A nanobody against a bacterial acyl carrier protein

The target is an acyl carrier protein from a candidate bacterial phylum, one of a family that carries growing fatty acid chains between enzymes. Its binding site is largely helical and acidic, with a hydrophobic patch among the carboxylates. This account rests on computed structures and outcomes, with nothing measured in the laboratory.

Target sequence: MDKVILDKLYQIISQHTGVDPNDISPEQDFVDDLNISELELAEIISTIEDELEIEIDPEDAKAIRTVADLAIIIEEAGYL

Starting nanobody: QVQLQESGGGLVEAGGSLRLSCLGSGLTDPFLSMGWFRQAPGKEREFVASILYSGRSTNYADSVKGRFTISRDNAKNTVYLQMSSLKPEDTAVYYCAGRSFGTPIVWGQGTQVTVSS

The predicted pose of the binder on its target:
Amino acid sequence: MDKVILDKLYQIISQHTGVDPNDISPEQDFVDDLNISELELAEIISTIEDELEIEIDPEDAKAIRTVADLAIIIEEAGYL
Amino acid sequence: QVQLQESGGGLVEAGGSLRLSCLGSGLTDPFLSMGWFRQAPGKEREFVASILYSGRSTNYADSVKGRFTISRDNAKNTVYLQMSSLKPEDTAVYYCAGRSFGTPIVWGQGTQVTVSS
């Protein structure tokens, strides 16, 4: 997992939720572990698309459960 | 238990084509990401191609761009690798892989592809 992508993702999640970036890890489920609603996740994804200048397919976004899943999608959407 | 099974490998002449298939079983939901890796004798396993859940976001190793096409059929829990313009350097065991959180990376057992000059 690319640490640069993970660090960027932690900051964006923190900006939307107030969770300390140091308390976020790749294995955490957005809903079950971070208490992030599906609506909040959609807002986080929109921010990622804007800030990283990438396009995340809505069907791929619906498959996300964990922080690692989102990082995988960012990586495979061409941000590297 | 989740399993991946490759098929479609074989012997093919240089310049030829081959289509690999990988069938997933034991899944409740399709994998977020599926892909193909390969390993030639005495070398490390290397990335070939990957495809996300939607089937629209794909990545390829530079060595196969323009020659290989990955696709998936979520209704059949299957991923495909269409290989064209094959070269002797493409000779390897090809492995299917799938991942999402909640499931460790799942590897198939591999299928041999041999490209003769």

Residues are numbered sequentially along each chain, without an antibody numbering scheme. Initially, the nanobody's CDR1 loop rests on the target's Asp69, Ile72 and Ile73, CDR2 runs from Asp57 and Asp60 across to Glu76, and CDR3 meets Asp69 and Ile72. Each candidate mutates the baseline, the best nanobody so far, and is compared with it.

The first candidate changes tyrosine 53 to isoleucine in CDR2, and its rank is essentially unchanged. Tyrosine lies against the target's Glu59 and Ala63 and makes a backbone hydrogen bond with Asp60. Isoleucine simply touches Asp60 and Ala63, so the ring seems dispensable. The baseline keeps tyrosine.

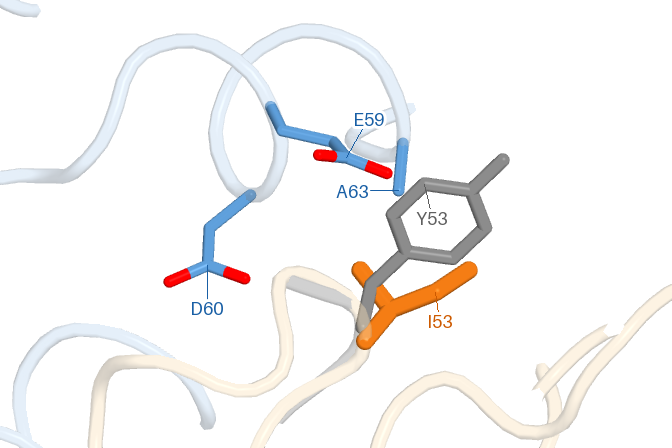
Tyrosine 53 to isoleucine near the target's Glu59, Asp60 and Ala63, with the old side chain gray, the new one orange and target residues blue. Here and below, any dashes link polar atoms that lie close in one sampled model; the text goes by what most predictions agree on, which may be fewer bonds.

Mutating serine 54 to tyrosine in CDR2 and phenylalanine 101 to tyrosine in CDR3 ranks far worse, with no reliable placement on the target. In the baseline, Ser54 hydrogen-bonds to the target's Asp60 and Phe101 contacts Asp69. A ring may crowd the serine's position, but either mutation could be responsible.

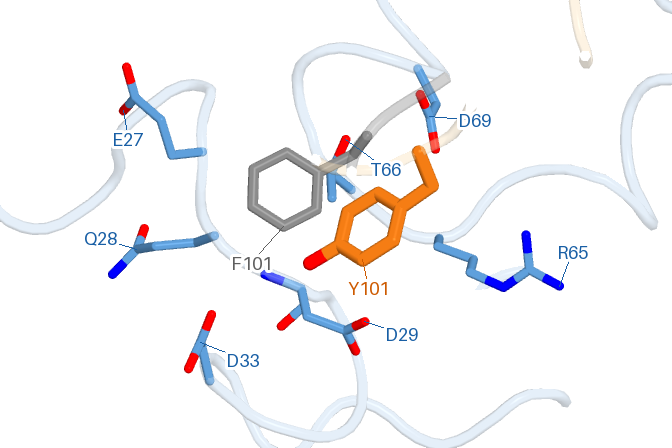
Phenylalanine 101 to tyrosine, overlaid on the earlier design's pose, near the target's Arg65, Thr66 and Asp69.

With leucine 32 to threonine in CDR1, the modelled interface deteriorates sharply and the binding geometry becomes uncertain. Leucine covers the target's Ile72 and Ile73 beside Asp69. Threonine, shorter and more polar, probably cannot bury that hydrophobic surface.

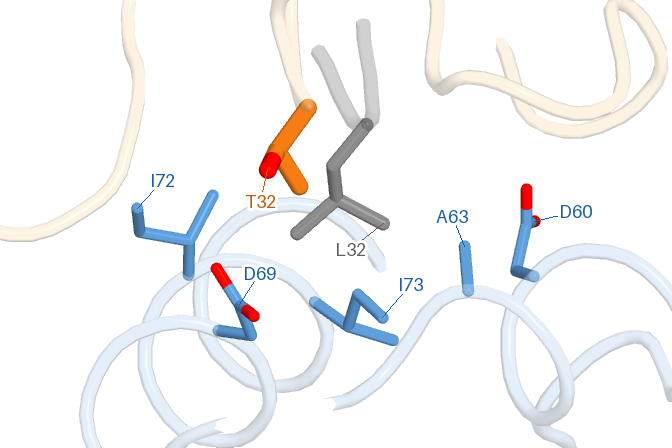
Leucine 32 to threonine, with the target's Asp69, Ile72 and Ile73.

Combining phenylalanine 31 to proline in CDR1 with tyrosine 53 to arginine comes out far behind in the prediction, again without a dependable pose. Phe31 has no lasting target contact, though proline could distort the loop beside Leu32. Arginine might suit the target's nearby Glu59 and Asp60, but its own effect cannot be separated.

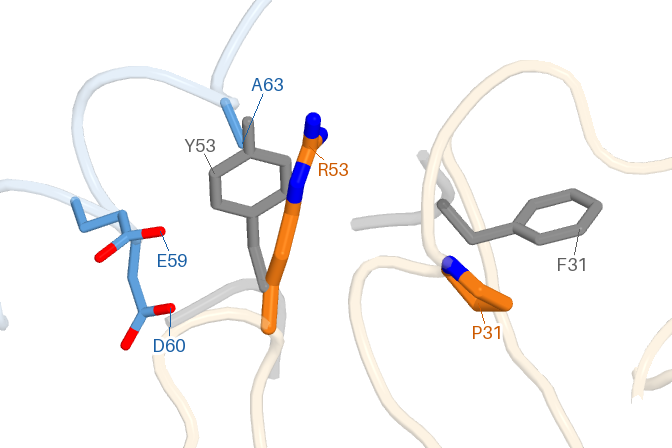
Tyrosine 53 to arginine and phenylalanine 31 to proline, with the target's Glu59, Asp60 and Ala63.

Changing serine 33 to tryptophan in CDR1 increases predicted affinity. Like serine, tryptophan hydrogen-bonds to the target's Glu76, and its ring also reaches Ile72, plausibly adding hydrophobic burial. The nanobody's Asn59 gains a hydrogen bond to Glu76, while its Ser57 loses one to Asp60. This becomes the baseline.

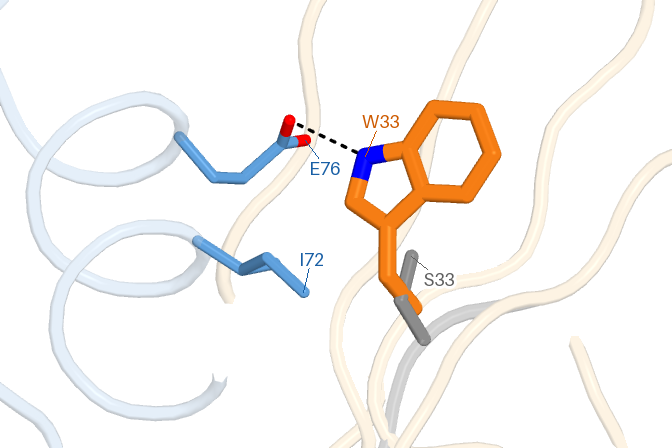
Serine 33 to tryptophan beside the target's Ile72 and Glu76.

Leucine 52 to arginine in CDR2 ranks much worse and yields no trustworthy pose. Leucine sits against the target's Asp60, Ile73 and Glu76. Those acids might seem to invite a positive charge, but a compact hydrophobic group probably fits better over the isoleucine.

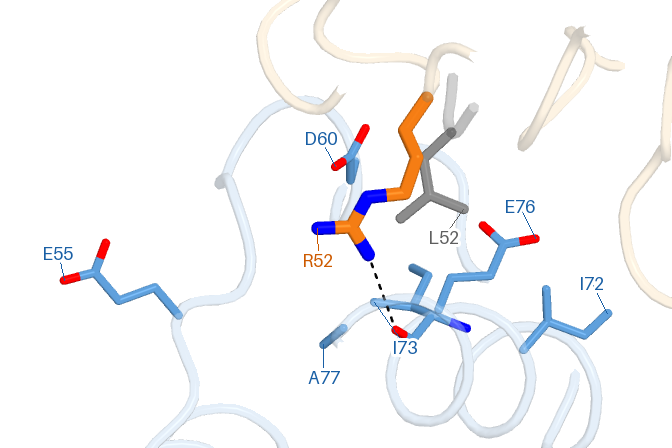
Leucine 52 to arginine among the target's Asp60, Ile73 and Glu76.

The candidate with tryptophan 33 to alanine is predicted to bind far more weakly, and its position is unresolved. Alanine has neither the ring that meets the target's Ile72 nor a side-chain donor for Glu76. Both serine and tryptophan supply that hydrogen bond, suggesting that it matters.

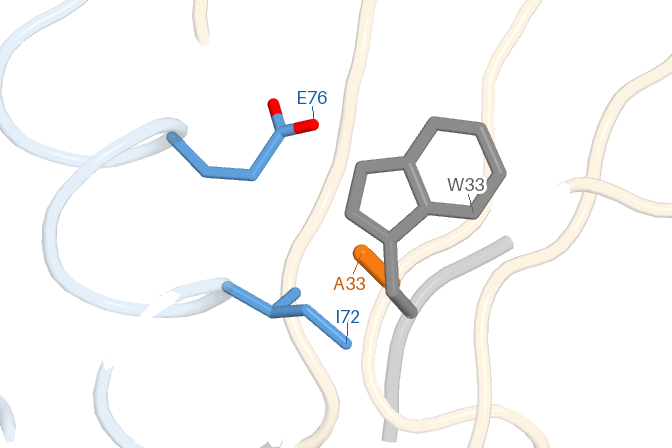
Tryptophan 33 to alanine, with the target's Ile72 and Glu76.

Mutating glycine 102 to tyrosine in CDR3 improves the modelled interface. Glycine offers a backbone hydrogen bond to the target's Asp69, whereas tyrosine lies against Pro26, Glu27 and Ala68. The added surface apparently outweighs the lost bond, and Tyr102 joins the baseline.

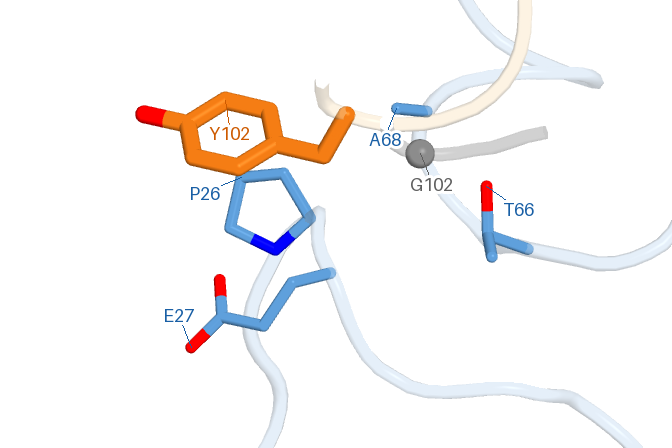
Glycine 102 to tyrosine near the target's Pro26, Glu27 and Ala68.

Tyrosine 53 to histidine with threonine 58 to asparagine, both in CDR2, comes out behind in the prediction. Histidine retains the contacts with the target's Asp60 and Ala63 but leaves Glu59, and position 58 only grazes Glu76 either way. Isoleucine also left Glu59 at no evident cost, so the contacts give no clear explanation.

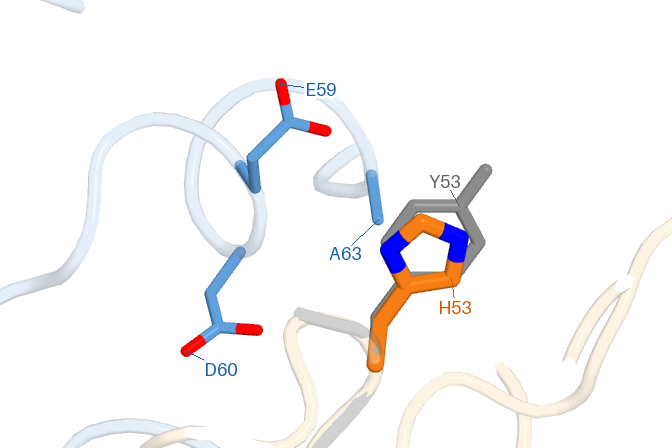
Tyrosine 53 to histidine, with the target's Glu59, Asp60 and Ala63.

For arginine 99 to leucine in CDR3, predicted affinity decreases. Both side chains touch the target's Ile72, but only arginine forms a salt bridge with Glu75. Losing that charge pair is the likely cost.

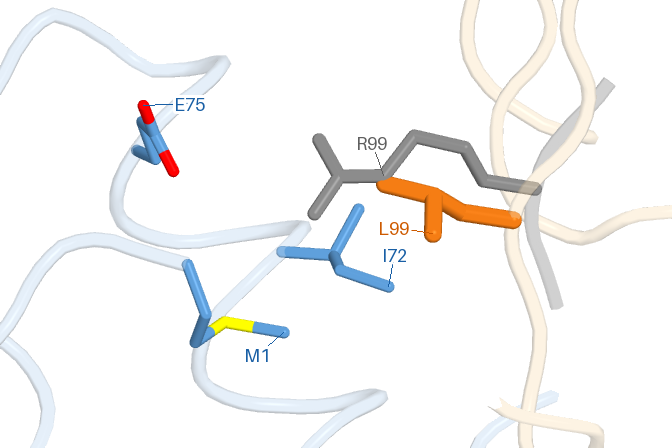
Arginine 99 to leucine beside the target's Ile72 and Glu75.

Pairing aspartate 29 to glutamine in CDR1 with phenylalanine 101 to glycine comes out far ahead in the prediction. Asp29, initially paired with the target's Arg65, has no stable contact in the current baseline, and neither does glutamine. Glycine gives up phenylalanine's contact with Arg65 but keeps the backbone hydrogen bond to Asp69. Tyr102 now reaches the target's Met1, and the nanobody's Asn59 adds a backbone hydrogen bond to Glu76. Less negative charge or a freer CDR3 could each help, and neither mutation is tested alone. Both enter the baseline.

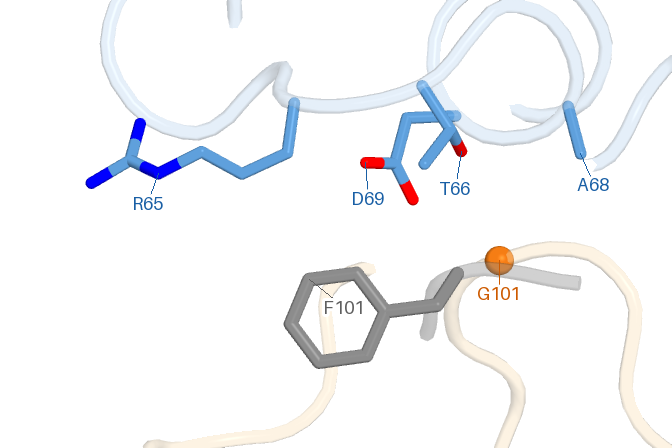
Phenylalanine 101 to glycine near the target's Arg65 and Asp69.

Isoleucine 51 to methionine in CDR2 ranks worse. Either residue merely brushes the target's Glu76. However, Tyr53 loses contact with the target's Ala63, and Ser57 loses the hydrogen bond to Asp60 that it had regained. Position 51 may therefore support the loop's shape.

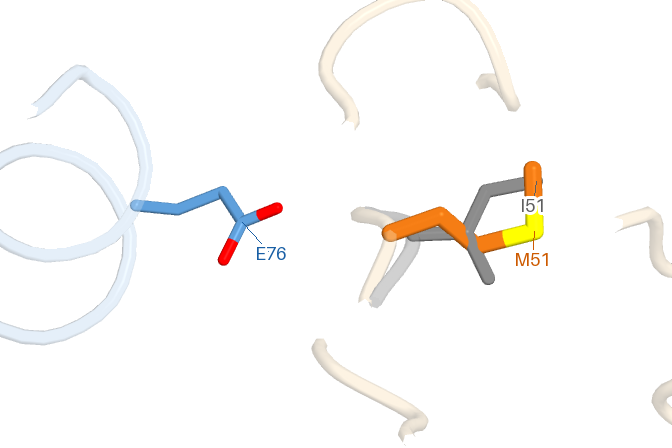
Isoleucine 51 to methionine, with the target's Glu76.

With leucine 52 to tyrosine and tyrosine 53 to serine, the modelled interface deteriorates. Tyr52 keeps leucine's partners and hydrogen-bonds to the target's backbone at Ile73 and Ala77, while Ser53 hardly reaches Asp60 and Ala63. Leu32 gains contact with the target's Ala63, and Arg99 a salt bridge with Glu76. Meanwhile Trp33 leaves the target's Ile72, Ser54 leaves Asp57, and Ser50 loses its hydrogen bond to Glu76. The new bonds apparently fail to repay these losses, which could stem from either mutation.

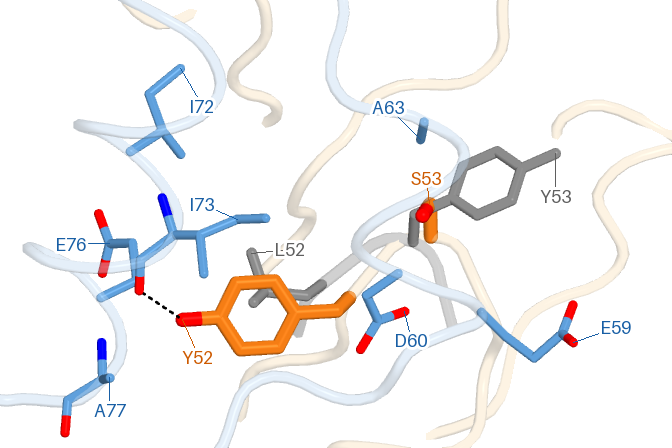
Leucine 52 to tyrosine and tyrosine 53 to serine, with the target's Asp60, Ala63, Ile73, Glu76 and Ala77.

Changing serine 50 to glutamine in CDR2 greatly decreases predicted affinity. Glutamine preserves the hydrogen bond to the target's Glu76 and also presses against it. Yet Trp33's hydrogen bond and Asn59's backbone bond to that glutamate disappear, as does Ser54's contact with the target's Asp57. The longer side chain probably crowds its neighbours.

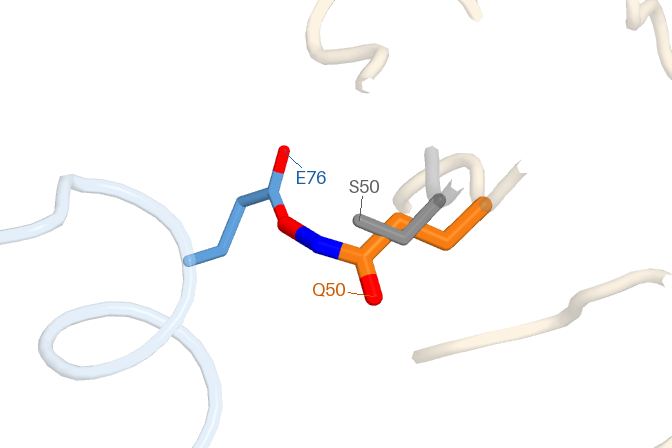
Serine 50 to glutamine beside the target's Glu76.

Isoleucine 51 to tyrosine with tyrosine 53 to phenylalanine ranks far worse. Position 51 still only skims the target's Glu76. Phe53 keeps the contacts with Asp60 and Ala63 but loses Glu59, and the nanobody's Ser57 stops bonding to Asp60. Bulk at 51 may disturb the loop, though the pair's effects cannot be disentangled.

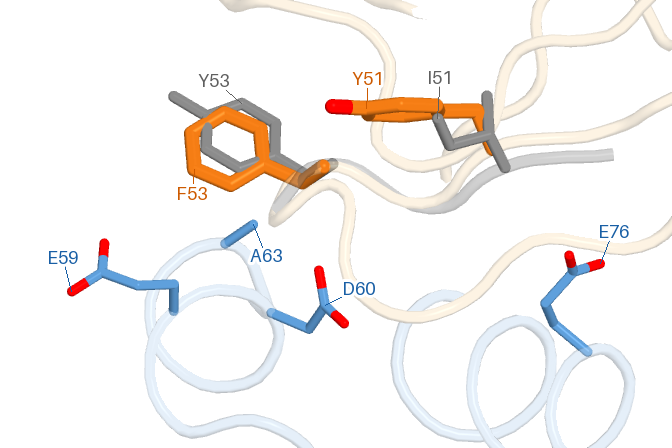
Tyrosine 53 to phenylalanine and isoleucine 51 to tyrosine, with the target's Glu59, Asp60, Ala63 and Glu76.

The candidate carrying serine 54 to asparagine is predicted to bind more weakly. Asparagine retains the hydrogen bonds to the target's Asp60 and touches Asp57, but leaves Glu59. The nanobody also loses Ser57's bond to Asp60 and Asn59's backbone bond to Glu76, suggesting that even modest extra size shifts CDR2.

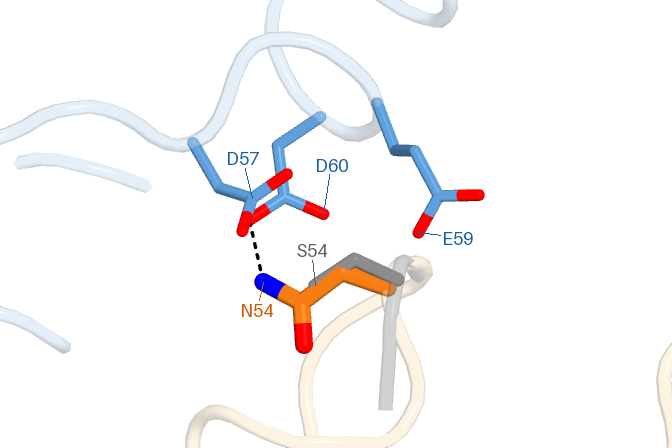
Serine 54 to asparagine among the target's Asp57, Glu59 and Asp60.

Combining isoleucine 51 to tyrosine with serine 54 to asparagine comes out far behind in the prediction. Tyr51 remains marginal to the interface, while Asn54 keeps just its backbone bond to the target's Asp60 and contact with Glu59. Tyr53 loses its hold on Glu59 and Asp60, and Arg56 its salt bridge to Glu59. The drop exceeds that for asparagine alone, implicating Tyr51 in the additional harm.

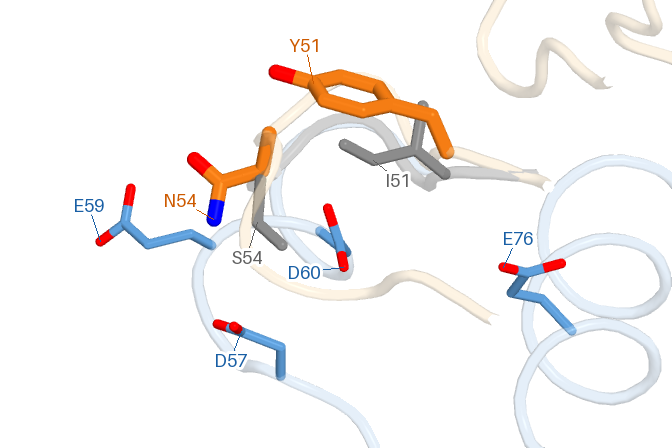
Serine 54 to asparagine and isoleucine 51 to tyrosine, with the target's Asp57, Glu59, Asp60 and Glu76.

The best design carries aspartate 29 to glutamine, serine 33 to tryptophan, phenylalanine 101 to glycine and glycine 102 to tyrosine. It ranks far better than the start, with a confidently predicted interface.

Final nanobody: QVQLQESGGGLVEAGGSLRLSCLGSGLTQPFLWMGWFRQAPGKEREFVASILYSGRSTNYADSVKGRFTISRDNAKNTVYLQMSSLKPEDTAVYYCAGRSGYTPIVWGQGTQVTVSS

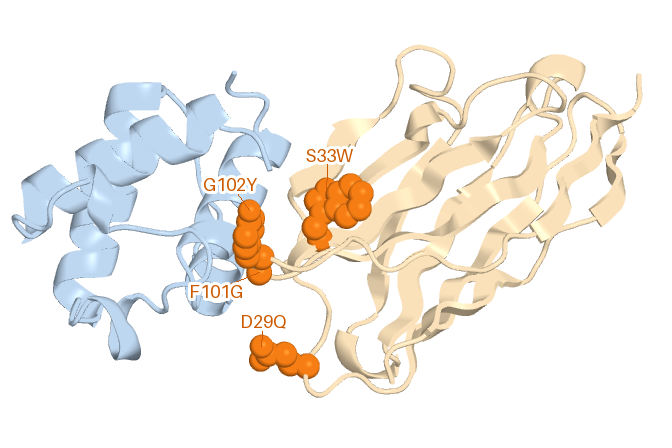
The final complex, with the target pale blue, the nanobody pale orange and side chains that differ from the start as orange spheres.

The predictions favor covering the target's Ile72 and Ile73 with the nanobody's hydrophobic Leu32, Trp33 and Leu52, and meeting the surrounding acids with well-fitted donors. Trp33, Ser50 and Asn59 hydrogen-bond to the target's Glu76, and Ser54 and Ser57 to Asp60. Arg56 pairs with the target's Asp57 and Glu59, and Arg99 with Glu75. Aromatic Tyr102 extends the interface toward the target's Pro26 and Ala68, while Gly101, favored together with Gln29, holds Asp69 through its backbone. Position 53 accepts tyrosine or isoleucine.

In the nanobody, the predictions argue against enlarging serines 50 and 54, replacing Ile51 with methionine or tyrosine, putting a short polar residue at 32 or arginine at 52, and removing the donor at 33 or the positive charge at 99.